Tuning a minibinder against a plant ENTH domain

The starting design is a 92-residue minibinder that rests its first and third helices against a mostly helical face of its target, the ENTH domain of the putative clathrin assembly protein At1g03050 from Arabidopsis thaliana. All structures and binding outcomes here are computed, not measured in a laboratory.

Target sequence: GRSASLSELDVAIVKATRHEEFPAEEKYIREILSLTSYSRSYINACVSTLSRRLNKTKCWTVALKTLILIQRLLGEGDQAYEQEIFFATRRGTRLLNMSDFRDVSRSNSWDYSAFVRTYALYLDERLDFRMQARHGK

Starting binder: SRIAELERKLVKMVMVIISGGSSQATSLDLDPGESPPPPSVAEIVLNGVKNAVFDSDDPDDVKPAADELRKFKKQTKSQDVKDLIDEILAFV

Structure prediction before any mutation:
Amino acid sequence: GRSASLSELDVAIVKATRHEEFPAEEKYIREILSLTSYSRSYINACVSTLSRRLNKTKCWTVALKTLILIQRLLGEGDQAYEQEIFFATRRGTRLLNMSDFRDVSRSNSWDYSAFVRTYALYLDERLDFRMQARHGK
Amino acid sequence: SRIAELERKLVKMVMVIISGGSSQATSLDLDPGESPPPPSVAEIVLNGVKNAVFDSDDPDDVKPAADELRKFKKQTKSQDVKDLIDEILAFV
């Protein structure tokens, strides 16, 4: 039923954003796209789970893989993703607002935290541009 | 534009990460004892910036990133990384 499909969605998101230093397997991204393709409520659930994942993580790999998944949903998913992600970013969840993200587990010259913050800002700016251009507002 | 500035910044950060983490990699060669990031990390970062590198209107931003990708392709033992690099370079 509906609750079983929502559980499958959450599992796929976790598997696509594991803290492992390997890219997400394509099958999980395709599963997320499939589960959310016909229902706005599944899109809402997906965005809510992504928000919780980004807000809780201190790991740059989880953060970046979650942002990459968001980029894929915006490009390949239902048009409603743009509105839901824009709304989630501007409300209290702050989805793409990662200005305070820090992964303190690394101290070398590779600043992955800065990359995550810049990537999130890029996605937000591009989304804002697309929303304004598309809706003429 | 702000988006173009961010795309250029992401491309430059890819260059730093792929060339071994030096913030001045364009002005310095890698020492023989320095190694590029592990292939799995490179895959994650390259996936993240594929659109930014591909969508850049400034060839001066794209060419240095493409040249660094070609160098890294020669160094990596991962066929998955080689294939991803080829996919990106097909649009450059």

On binder helix 1, I3, L6, L10 and M13 lie along the target helix bearing F115, Y119 and Y122. On helix 3, V41 and I44 sit by target W60, L64 and the loop from E21 to P23. Each variant is built on the current lead, the best design so far, and compared with it.

The first variant combines L10F in helix 1 with E43W and V49I in helix 3. L10 nestles among target F115, T118, Y119 and Y122, while E43 touches target P23 and V49 meets target F115. True or false: this variant is predicted to bind less tightly than the starting design.

Result: True. The pose shifts, F10 keeps only the target tyrosines, and I49 moves to target I68 and Q71, while W43 stays on P23. Lost packing around target F115 may be the cost, though no single substitution can be blamed.

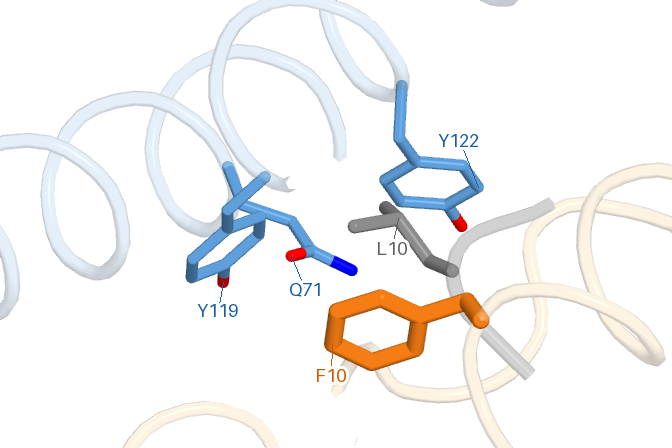
L10F near target Q71, Y119 and Y122 (blue), with the old binder laid onto the new pose, the old side chain gray and the new one orange. Throughout, dashed lines are the polar contacts of just the one model drawn; the description keeps to bonds found in a majority of the models.

F54R replaces a helix 3 phenylalanine that has no lasting contact with the target. Is this variant predicted to bind more tightly than the current lead?

Result: Yes, and F54R is carried forward. The contacts do not explain the gain, since R54 sits near another positive charge, target R72.

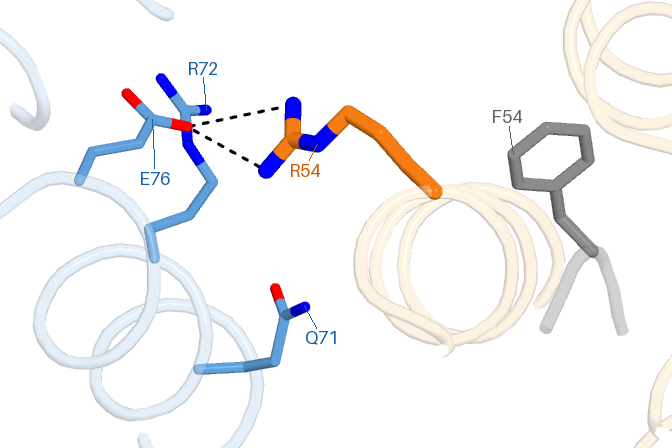
F54R beside target Q71, R72 and E76, with the old binder overlaid on the new pose.

E34A changes a loop residue with no stable target contact. It comes with S40P in helix 3, where the serine touches target F22 and hydrogen-bonds to the backbone of target E21. Is this variant a stronger predicted binder than the current lead?

Result: Yes, stronger, and both substitutions stay. A34 remains unengaged, and P40 keeps the F22 contact without the hydrogen bond. Proline may steady the start of helix 3, but its effect cannot be separated from that of E34A.

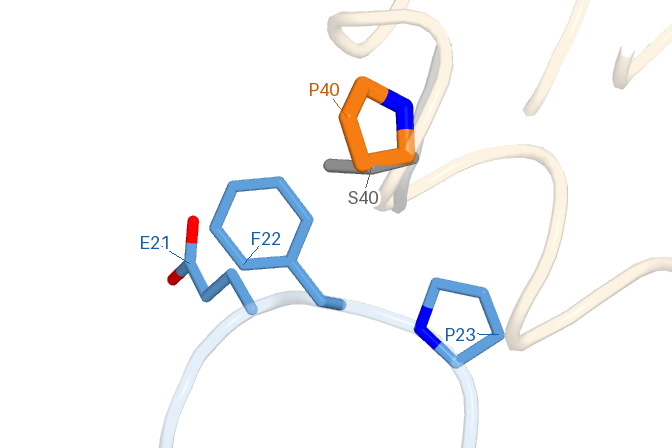
S40P beside target E21, F22 and P23.

L6W enlarges a helix 1 leucine that lies against target L121, Y122 and E125. Would this variant be preferred for engaging the target?

Result: No, the current lead is predicted to bind better. W6 also reaches target T118, but binder R2 and I3 stop packing against target E125, and E7 loses its hydrogen bond to target Y122. The bulky ring probably displaces its neighbors.

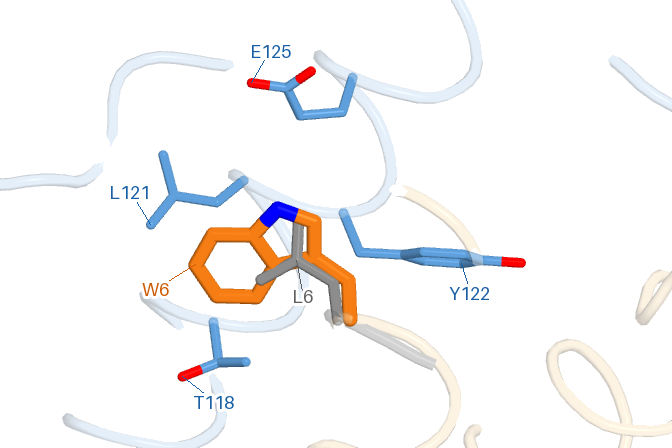
L6W among target T118, L121, Y122 and E125.

N47M replaces a helix 3 asparagine that grazes target P23 and I68. Is it likely to reinforce the interaction?

Result: No, it is predicted to undermine it. M47 settles against P23, but binder I44 leaves target W60 and binder N51 loses a hydrogen bond to target Y119. The local gain may unsettle the rest of the helix.

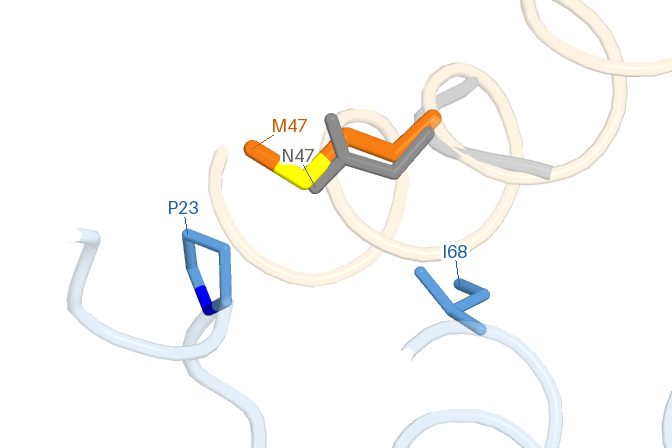
N47M with target P23 and I68.

I17L in helix 1 is paired with P37A in a loop. In the current lead, I17 rests on target Y112 and P37 just brushes it. True or false: predicted binding is weaker with this pair.

Result: True. L17 switches to target W110, A37 still skims Y112, and binder V45 leaves Y112. Poorer packing around that tyrosine may be responsible, through either substitution.

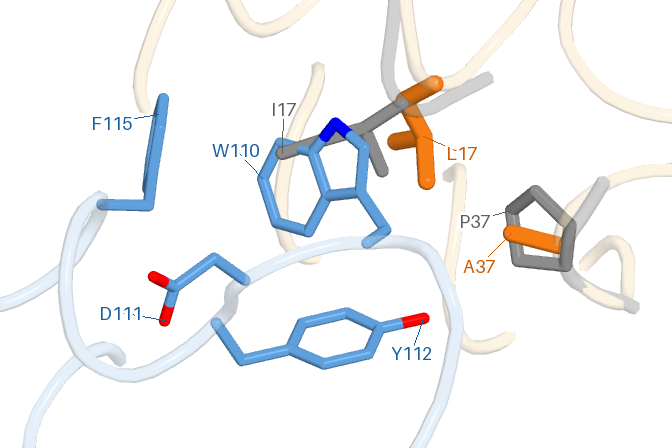
I17L and P37A near target W110, D111, Y112 and F115.

P40I and I44L both alter helix 3. P40 touches target F22, while I44 fits among target E21, F22, P23, W60, L64 and K65. Is this variant expected to bind more tightly?

Result: No, predicted binding is weaker. I40 adds target E21 and L44 trades target P23 for T61, while hydrogen bonds to target Y119 and Q71 disappear farther along. Losing the rigid proline or reshaping position 44 could seat the helix differently.

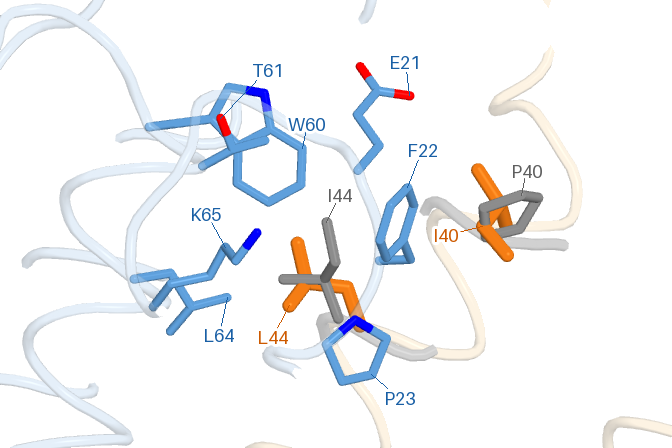
P40I and I44L with target E21, F22, P23, W60, T61, L64 and K65.

D31S removes a negative charge from a loop residue lying against the similarly charged target D111. Is this variant a stronger predicted binder?

Result: No, it is about equivalent and is not kept. S31 gains a backbone-to-backbone hydrogen bond with D111, but helix 1 loses its salt bridge to target E125 and its hydrogen bond to target Y122. The changes may offset one another.

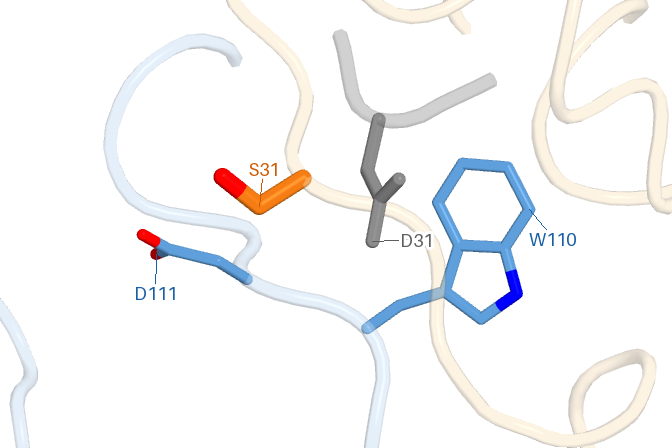
D31S beside target W110 and D111.

D31T in the loop comes with G48V and A52I in helix 3. D31 touches target D111, G48 scarcely reaches target I68 and Y119, and A52 meets target Y122. Would this variant be preferred over the current lead?

Result: Yes, it is predicted to bind better, and all three substitutions stay. V48 packs among target L64, I68, F115 and Y119, I52 remains on Y122, and T31 bonds backbone to backbone with D111. Filling the hydrophobic space beside glycine is a plausible reason, although no variant isolates it.

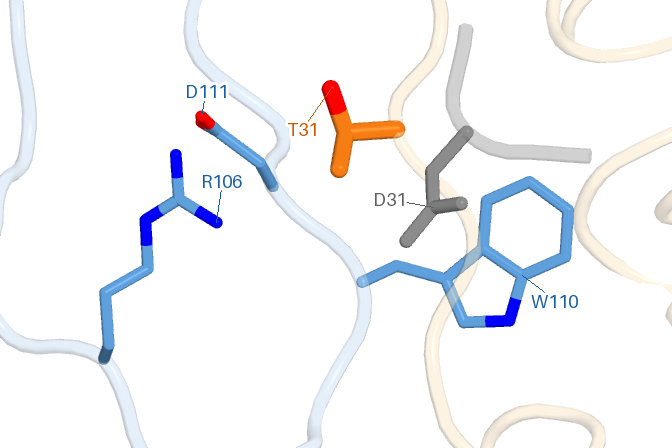
D31T near target R106, W110 and D111.

I17L returns, now with E43L. Here I17 contacts target W110 and Y112, and E43 contacts target P23. Is the pair likely to reinforce the interaction?

Result: No, predicted binding is about the same, and the current lead stands. L17 keeps Y112 and exchanges W110 for target D111 and F115, while L43 stays on P23. Other binder residues also leave W110, so contacts seem traded with little net gain.

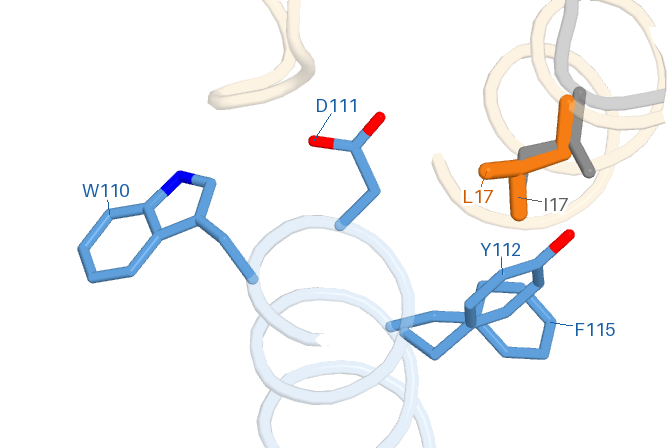
I17L among target W110, D111, Y112 and F115.

N51H replaces a helix 3 asparagine that hydrogen-bonds to target Y119, Q71 and the backbone of I68. True or false: this variant is expected to bind less tightly.

Result: True, though only slightly. H51 keeps its backbone bond to Q71 and touches target R72, but loses the bonds to I68 and Y119. The ring probably cannot match the geometry of the smaller amide.

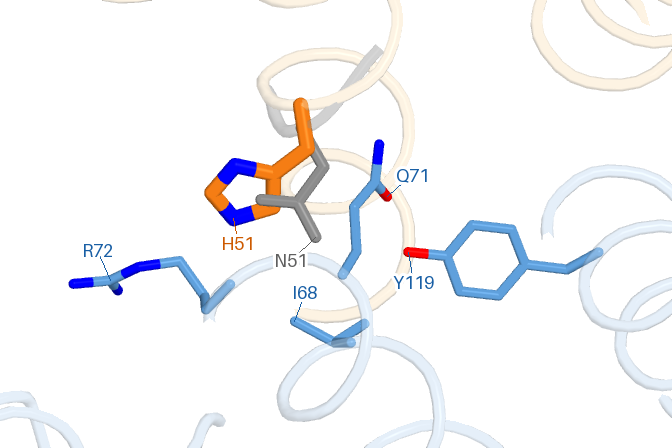
N51H with target I68, Q71, R72 and Y119.

The next variant combines I3M, P36W and N51V. I3 lies against target Y122, E125, R126 and F129, loop residue P36 grazes target W110, and N51 makes the hydrogen bonds just described. Is tighter binding predicted?

Result: No, modelled binding is weaker. M3 loses E125, W36 only brushes target Y112, and V51 merely rests against target Q71. The missing bonds at position 51 may contribute, as with histidine, but the other substitutions could matter too.

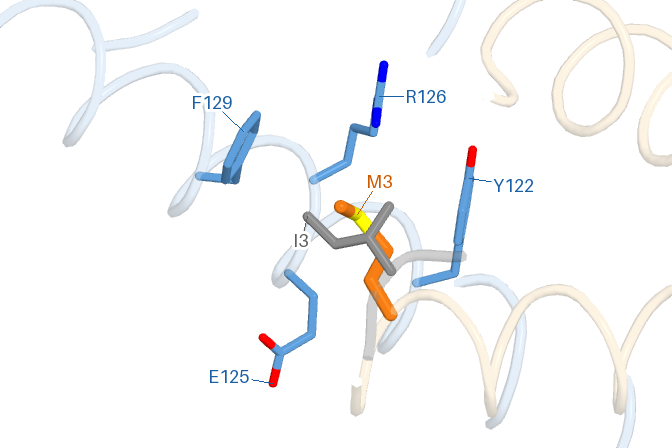
I3M beside target Y122, E125, R126 and F129.

E43Y puts an aromatic ring where the binder's glutamate touches target P23. Is this variant a stronger predicted binder?

Result: No, weaker. Y43 still reaches only P23, while binder R2 loses its salt bridge to target E125 and M13 leaves target T118. The local contact offers no explanation for these distant losses.

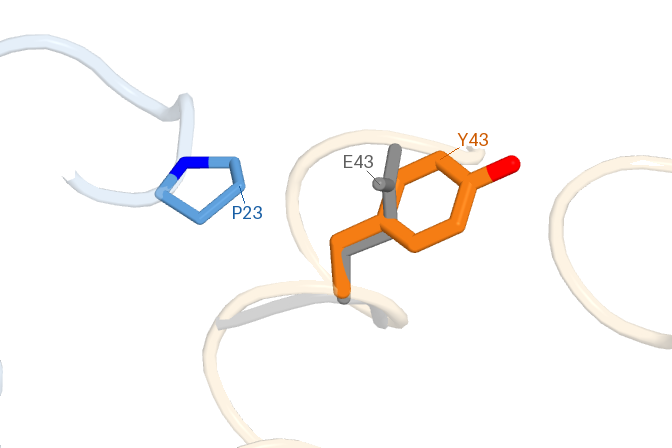
E43Y against target P23.

V14M in helix 1 is paired with D55I in helix 3. V14 sits on target F115, and D55 hydrogen-bonds to target Q71 and, through its backbone, to target R126. Would this variant be preferred for engaging the target?

Result: No, the current lead is predicted to bind better. M14 hardly reaches F115, and I55 adds packing against R126 but gives up the Q71 bond. Either loss could account for the decline.

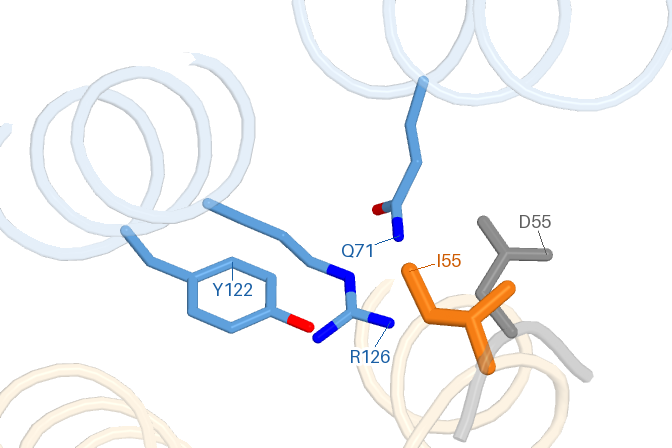
D55I near target Q71, Y122 and R126.

The best design overall carries D31T, E34A, S40P, G48V, A52I and F54R. It is predicted to bind far better than the start, and its interface is modelled with confidence.

Final binder: SRIAELERKLVKMVMVIISGGSSQATSLDLTPGASPPPPPVAEIVLNVVKNIVRDSDDPDDVKPAADELRKFKKQTKSQDVKDLIDEILAFV

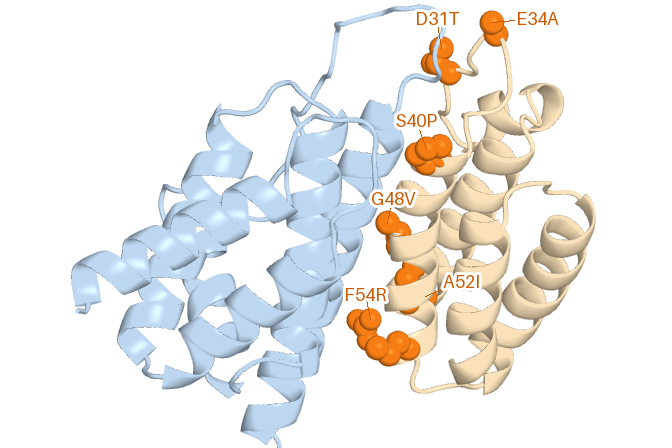
The final complex, with the target pale blue, the binder pale orange and side chains that differ from the start as orange spheres.

For this target, the predictions favor aliphatic side chains against the aromatic surface of F115, Y119 and Y122. Binder L6, L10, M13, V14, V48 and I52 supply them, flanked by I3 near target F129 and I44 near target W60. Binder I17 covers target W110 and Y112, P40 meets target F22, and the backbone of T31 pairs with target D111.

The favored design keeps polar partners around that core: R2 for target E125, E7 for target Y122, N51 for target Y119 and the I68 backbone, and D55 for target Q71. Arginine is preferred to phenylalanine at binder position 54, for unclear reasons. The predictions argue against large aromatics at binder positions 6 and 43, methionine at 47 and, more mildly, histidine at 51. Added bulk appears most useful where there is room for it, as at position 48.